The starting design is a helical minibinder of 83 residues that lays its first and third helices against an ethanolamine utilization protein from leotiomyceta.

Target sequence: MGNFVSKVKAKRTSAQKANPTITTTTDTMGDAKTPIKMTHYAGAQKTFDPPLIAHDNHFLGDVSTSGDEKMPITAGFYHFKPGTPLEYTYTYEEMKIILEGEGTLKDGSGQEVHAKAGDVFYFPKGSVITFSTERPEGVKAFFCGQRARGAA

Starting binder sequence: QRDGFPNEELRRLILDASVAAQLTIGREPESKAEQRRAAAEASRLVRRAARAVDREPRLTRRQRRAFRRLFRRLERELRRIQQ

In silico complex, binder last:
């Protein structure tokens, strides 16, 4: 999977280039390992415009995927608007929080929840969920699921 | 086709292009040079996805319009970064 975000070579510490002749091992004692950097997706709730993925009213995009090849987690945004409900079968686990708007989530047991901002959902592997809303402004959610990028 | 979406390969192209473009546009770069390079790559992906959308006859008119609208916006932003 592409790890576009982690391709940052960053500026490097040495301003000058490239002296391939510098083979001196940087043997410093406080040999602090290079700190592991977090990735900041500034303002993503408002700036990320998820692409259409179903019908004409469901939009989803995977913003970040972890580097674990066997068990990655993938997070991103899901927006949906009035129109045909989306019925989705989870083949992985996912957590979701509603960020904006109100809608209806229904599972295969017949449980139906009126979802609103702040609500958190756990979707077990195997669950079948129907997402819909009648609110014109739609619903915006953030999710993190255990799956490869693009697998939804 | 799942949920009214005609094929998985097109779906992946769209996702990859959209994510690459939007992360480049919305993320604080470590350098201008890195940002320009990322924008050029994202632009290539967006153009590839746009061509695939144009060649997929099973998209509805509304779906095709939504993709074209998104990709045109993304290309404008990516071009601005590369200037």
């Amino acid at each position: 999977m592409g790890n576009f975000v982690s391709k940052v070579k960053a500026k490097r510490t040495s301003a000058q280039k490239a002296n391939p002749t510098i083979t001196t091992t940087t043997d410093t004692m406080g040999d602090a390992k290079t700190p592991i950097k977090m990735t900041h997706y500034a303002g993503a709730q408002k700036t990320f415009d998820p692409p259409l993925i179903a019908h004409d009213n469901h939009f989803l995009g995977d913003v970040s995927t972890s580097g674990d090849e066997k068990m990655p987690i993938t997070a991103g945004f899901y927006h949906f608007k009035p129109g045909t409900p989306l019925e989705y079968t989870y083949t992985y686990e996912e957590m979701k929080i509603i960020l904006e708007g109100e809608g209806t989530l229904k599972d295969g047991s017949g449980q139906e929840v009126h979802a609103k901002a702040g609500d958190v959902f756990y979707f077990p592997k195997g669950s079948v969920i129907t997402f819909s809303t009648e609110r014109p402004e739609g619903v915006k959610a953030f999710f993190c699921g255990q799956r490869a990028r693009g697998a939804a | 086709q799942r949920d009214g979406f005609p094929n998985e390969e097109l779906r992946r192209l769209i996702l990859d292009a959209s994510v690459a473009a939007q992360l480049t546009i919305g993320r604080e770069p470590e350098s201008k040079a890195e940002q320009r390079r990322a924008a050029a790559e994202a632009s290539r992906l967006v153009r590839r996805a746009a061509r695939a959308v144009d060649r997929e006859p099973r998209l509805t008119r509304r779906q095709r319009r939504a993709f074209r609208r998104l990709f045109r916006r993304l290309e404008r932003e990516l071009r601005r970064i590369q200037q």

The two helices share a target loop running from Phe48 to Asp56. Binder Ser18, Gln22, Phe67 and Leu70 cover its hydrophobic Phe48, Pro51 and Leu52, while binder Arg62 and Arg73 form salt bridges with its Asp56 and Asp49. Helix 1 also crosses the target strand around Asp62, and the binder's N-terminal loop pairs with the backbone of target His55. All structures and effects on binding described here are computed, not measured.

The first variant combines Arg2Asp, Arg11Ile and Arg27Phe, and computed binding goes down sharply. Binder Arg2 and Arg11 both start out hydrogen-bonded to the backbone of target Ala152, and neither replacement side chain can donate such a bond. The variant cannot be placed reliably on the target, so this explanation is tentative.

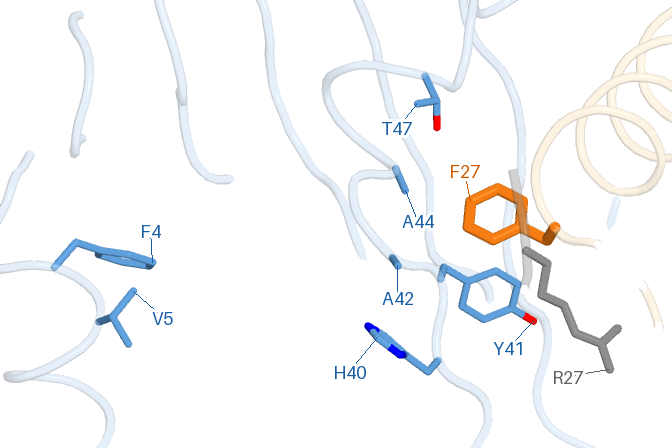
Arg27Phe near target His40, Tyr41 and Ala42, with the old side chain in gray, the new one in orange and target residues in blue. These views use one predicted model apiece and draw its polar contacts as dashes; only those that persist from model to model count as bonds in the text.

With Gly26Met alone, predicted affinity is much higher. Glycine in helix 1 only grazes target Ala42, whereas methionine lies against target Tyr41, Ala44 and Phe48. Its flexible, nonpolar side chain probably fills a hydrophobic patch that glycine leaves open. Binder Gln63 also gains contact with target His55 and Asp56. This variant becomes the parent sequence, the design on which further mutations are made.

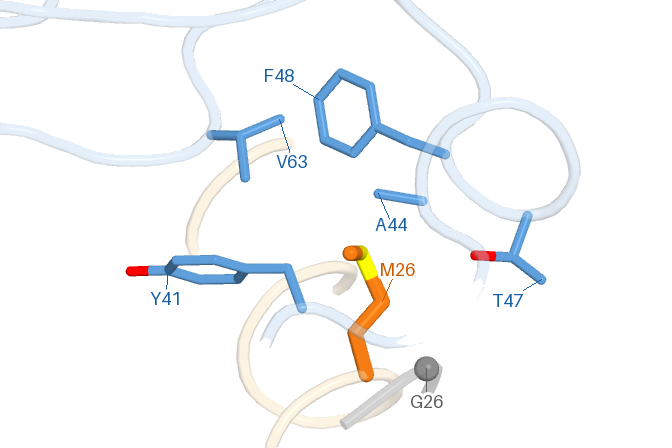
Gly26Met among target Tyr41, Ala44, Thr47, Phe48 and Val63.

Arg27Phe, Glu28Pro and Ile81Leu together send computed binding far down. Binder Phe27 keeps the arginine's contact with target Tyr41 and adds Ala42, while positions 28 and 81 make no lasting contact. However, binder Met26 loses target Tyr41 and Ala44 and meets Thr47, suggesting that the altered loop unseats the neighboring methionine.

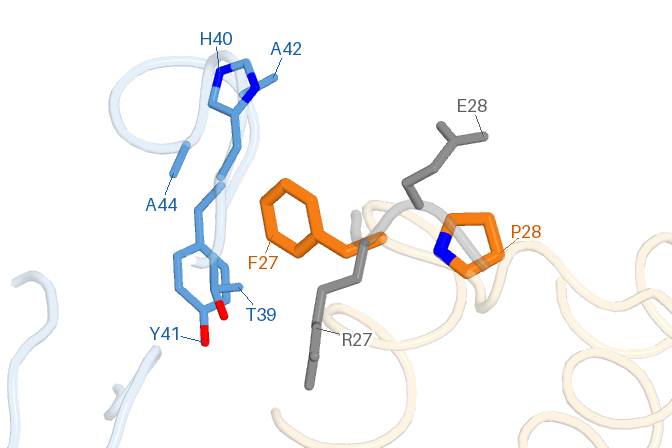
Arg27Phe and Glu28Pro beside target His40, Tyr41, Ala42 and Ala44.

For Gly4Leu, Arg11Met and Met26Ile, predicted affinity is much lower. Binder Leu4 and Met11 find target Ala54 and Ile53, respectively, but the binder shifts and loses hydrogen bonds to target His55 and Ala152. Of the methionine's three partners, binder Ile26 retains only target Tyr41. The shorter, branched side chain may lack the reach, although its effect is not isolated.

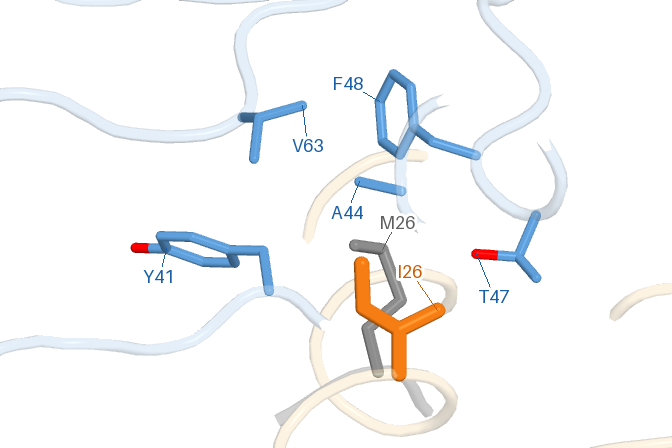
Met26Ile with target Tyr41, Ala44 and Phe48.

Computed binding goes up with Arg11Lys, Leu15Tyr and Leu23Phe. In the parent sequence, Leu15 rests on target Pro51; the tyrosine reaches target Asp62 and Gly150 and hydrogen-bonds to the aspartate. A ring tipped with a hydroxyl plausibly suits this partly polar surface. Binder Lys11 gives up the bond to target Ala152, and Phe23 stays on target Tyr41. The binder also shifts, gaining hydrogen bonds to the backbone of target Ala42 and Thr47, so the credit cannot be assigned. All three mutations enter the parent sequence.

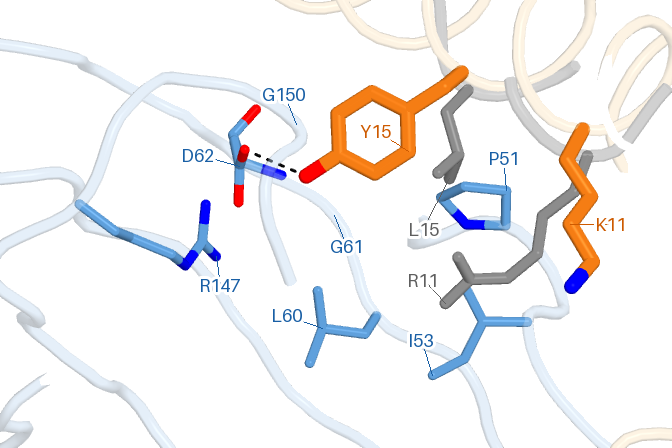
Leu15Tyr and Arg11Lys near target Pro51, Ile53, Asp62 and Gly150.

The variant carrying Ala20Leu, Phe23Leu and Phe67Ile has higher predicted affinity. Restoring leucine moves binder position 23 from target Tyr41 to Val63. Binder Ile67 covers target Leu52 as phenylalanine did, and position 20 has no consistent partner before or after. Binder Lys11 now lies along target Ile53 and bonds to its backbone, so the gain may reflect a better overall fit. This becomes the parent sequence.

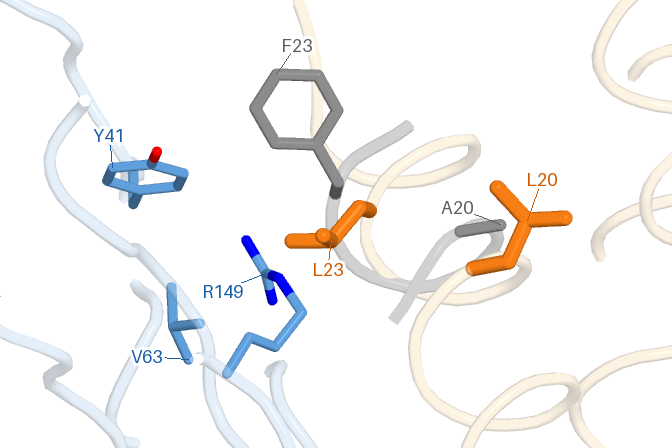
Phe23Leu and Ala20Leu with target Tyr41, Val63 and Arg149.

Phe5Tyr, Lys11Ile and Val19Arg lower predicted affinity greatly. Binder Phe5 nestles against target Leu52, Ile53 and Ala54, but tyrosine only skims the latter two, and binder Ile11 loses the lysine's hold on target Ile53. At binder position 19, a lightly engaged valine gives way to a positive charge next to target Arg149. Both poorer packing and repulsion are likely to contribute.

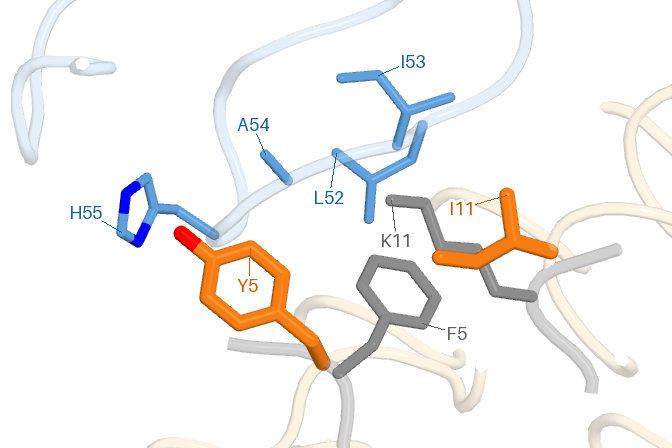
Phe5Tyr and Lys11Ile along target Leu52, Ile53, Ala54 and His55.

When Arg2Asp, Lys11Ile and Leu23Phe are combined, computed binding drops steeply. Binder position 2 keeps its bond to target His55, which uses the binder's main chain. Binder Ile11 touches target Phe4 in place of Ile53, whose backbone its side chain cannot hydrogen-bond. Binder Phe23 merely brushes target Tyr41 and Val63, where leucine sat against the valine. These two positions seem the likelier causes.

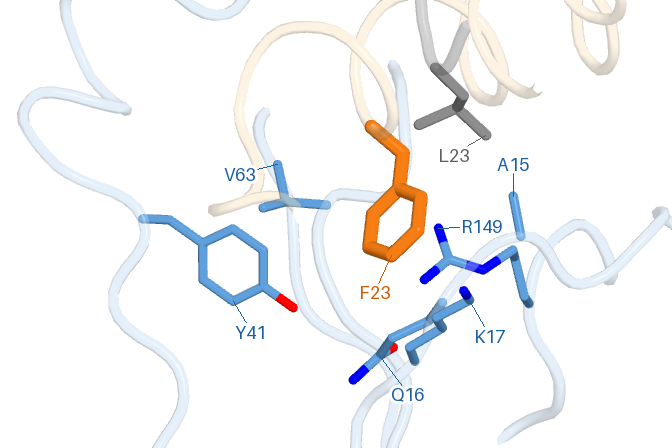
Leu23Phe near target Tyr41, Val63 and Arg149.

The single mutation Gln63Asn gives lower predicted affinity. Glutamine in helix 3 spans target Leu52, His55 and Asp56. Asparagine, one methylene shorter, keeps the hydrogen bond to the His55 backbone but no longer packs against that residue. Binder Phe5, Ala66 and Ile67 also lose contacts, which suggests that side-chain length here helps to seat the surrounding interface.

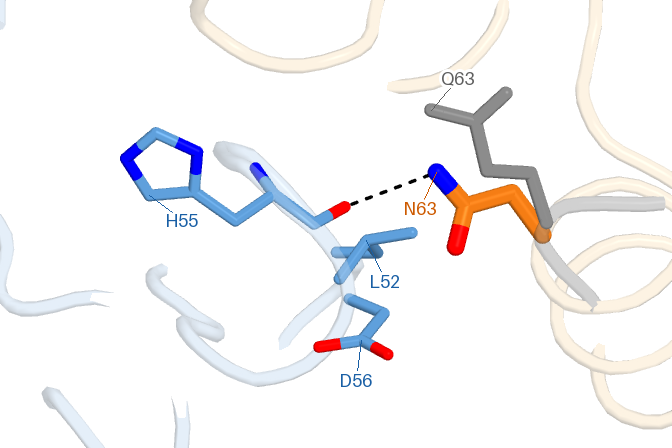
Gln63Asn with target Leu52, His55 and Asp56, the old binder superimposed on the new pose.

Gln63Met leaves computed binding about the same, and the parent sequence keeps glutamine. Methionine forgoes the hydrogen bond yet still covers target Leu52, His55 and Asp56. Read alongside asparagine, this implies that reach and packing matter more here than the bond itself.

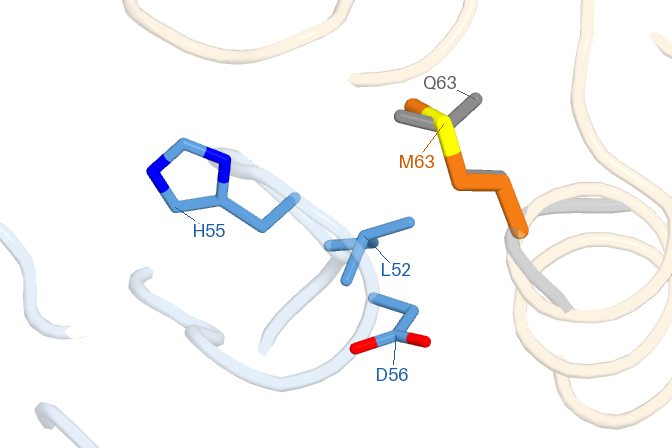
Gln63Met with target Leu52, His55 and Asp56.

With Asp3Phe, Lys11Arg and Ser18Val, computed binding goes down. Binder Phe3 keeps the backbone pairing with target His55 and adds target Leu86 and Tyr88, while Val18 meets target Pro51 as serine did. Binder Arg11, however, hardly engages target Ile53, Leu70 leaves target Pro51, and Arg73 loses its bond to target Thr47. The added aromatic contacts apparently fail to offset these losses.

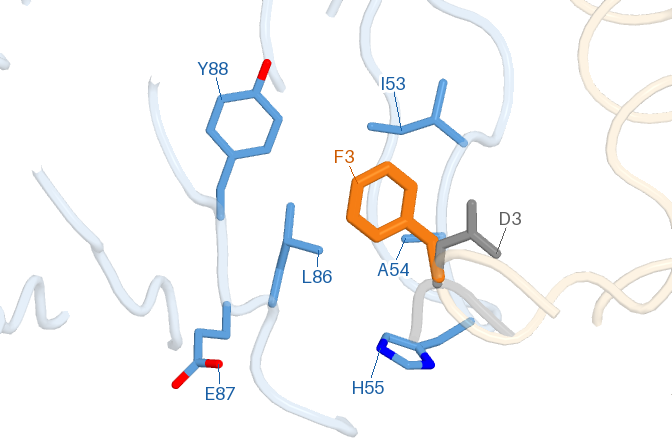
Asp3Phe near target Ala54, His55, Leu86 and Tyr88.

Predicted affinity is essentially unchanged by Arg62Lys, which is not carried forward. Either residue lays a long, positively charged side chain against target Asp56, presumably making them interchangeable. The bond from binder Arg73 to target Thr47 disappears without evident cost.

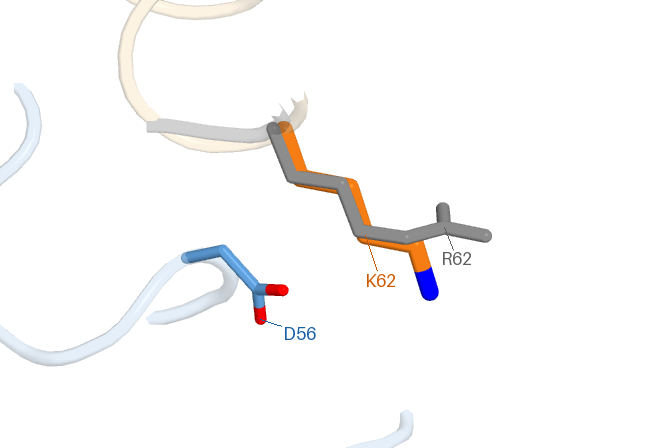
Arg62Lys beside target Asp56.

Ser18Val, Gln63Glu and Ala66Arg yield a much lower predicted affinity. Binder Val18 stays on target Pro51, but Glu63 loses all of the glutamine's contacts, perhaps because target Asp56 repels its charge. Binder Arg66 gives up the alanine's contact with target Phe59 and may be too bulky for that site. The binder's N-terminal loop also loosens from target Ile53, Ala54 and His55.

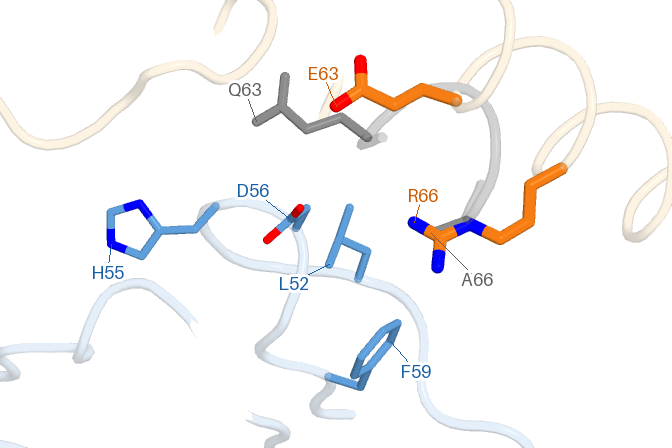
Gln63Glu and Ala66Arg with target Leu52, His55, Asp56 and Phe59.

Computed binding falls a long way with Asp3Phe, Phe5Leu and Tyr15Leu. In the parent sequence, Tyr15 touches target Pro51, Ile53, Leu60, Gly61, Asp62 and Gly150, and hydrogen-bonds to both the side chain and backbone of Asp62. Leucine keeps only Pro51 and Ile53. Binder Phe3 and Leu5 make backbone bonds to the target loop but lose its Ala54, and the binder shifts. Losing the tyrosine's link to the strand is probably part of the cost.

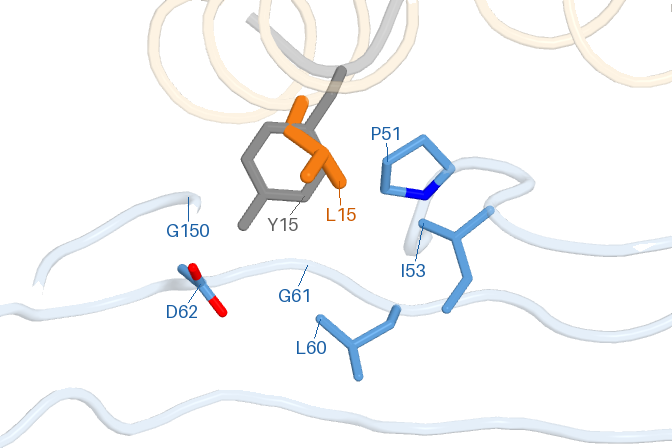
Tyr15Leu among target Pro51, Ile53, Leu60, Gly61, Asp62 and Gly150.

In the variant with Leu23Tyr, Arg62His and Gln63Ser, predicted affinity is far lower. Binder His62 remains on target Asp56 and adds a bond to its backbone. Binder Ser63 keeps the bond to target His55 but none of the glutamine's packing, and Tyr23 makes only glancing contact with target Val63 and Tyr41. Hydrogen bonds again appear to be a poor substitute for close fit.

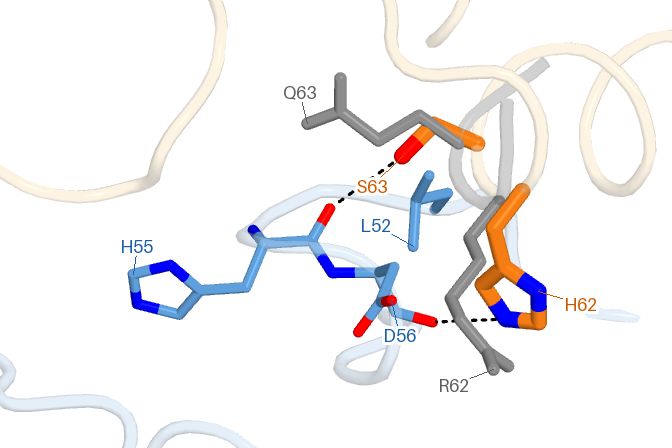
Gln63Ser and Arg62His beside target Leu52, His55 and Asp56.

Phe5Ser, Tyr15Leu and Arg62Leu take computed binding down sharply. Binder Ser5 lets go of the target loop, Leu15 retains only target Pro51, and Leu62 touches target Asp56 without a complementary charge. The binder adopts a different pose, plausibly because two aromatic anchors are removed at once.

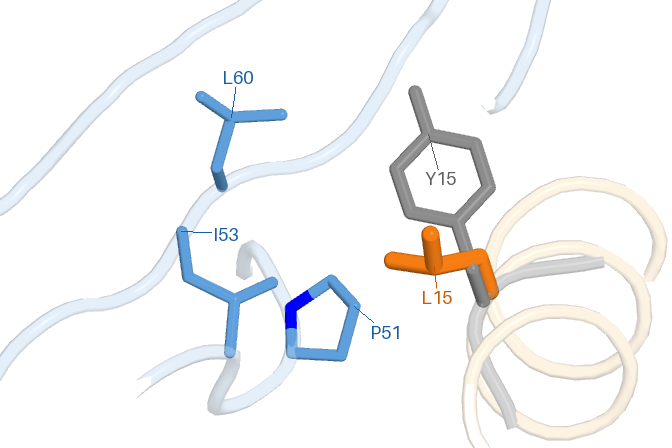
Tyr15Leu with target Pro51, Ile53 and Leu60, the old binder superimposed on the new pose.

The best design of the series is the parent sequence carrying Arg11Lys, Leu15Tyr, Ala20Leu, Gly26Met and Phe67Ile. Its interface is modelled with confidence, and its predicted affinity is much higher than that of the start.

Final binder sequence: QRDGFPNEELKRLIYDASVLAQLTIMREPESKAEQRRAAAEASRLVRRAARAVDREPRLTRRQRRAIRRLFRRLERELRRIQQ

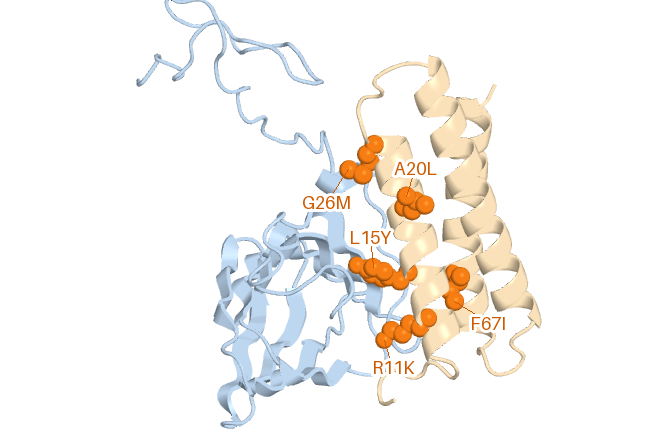
The final complex, with the target in pale blue, the binder in pale orange and side chains that differ from the start as orange spheres.

The predictions favor a binder that packs along the target's Phe48 to Asp56 loop and extends onto the surfaces beside it. The clearest preference is for a long, flexible hydrophobe, methionine, at binder position 26, against target Tyr41, Ala44 and Phe48. Binder position 63 needs an uncharged side chain long enough to span target Leu52, His55 and Asp56, such as glutamine or methionine, and position 62 accepts arginine or lysine.

Evidence from combined mutations is less direct, but favors binder Tyr15 bonded to target Asp62, Phe5 and Lys11 at target Ile53, and Leu23 on target Val63. Binder Gln22, Leu70 and Arg73 gather around target Asp49, although no variant tests them. The predictions argue against shortening binder positions 26 and 63 or removing the rings at 5 and 15. More tentatively, they disfavor a nonpolar residue at binder position 11, an aromatic one at 23, a positive charge beside target Arg149 and a negative one beside target Asp56.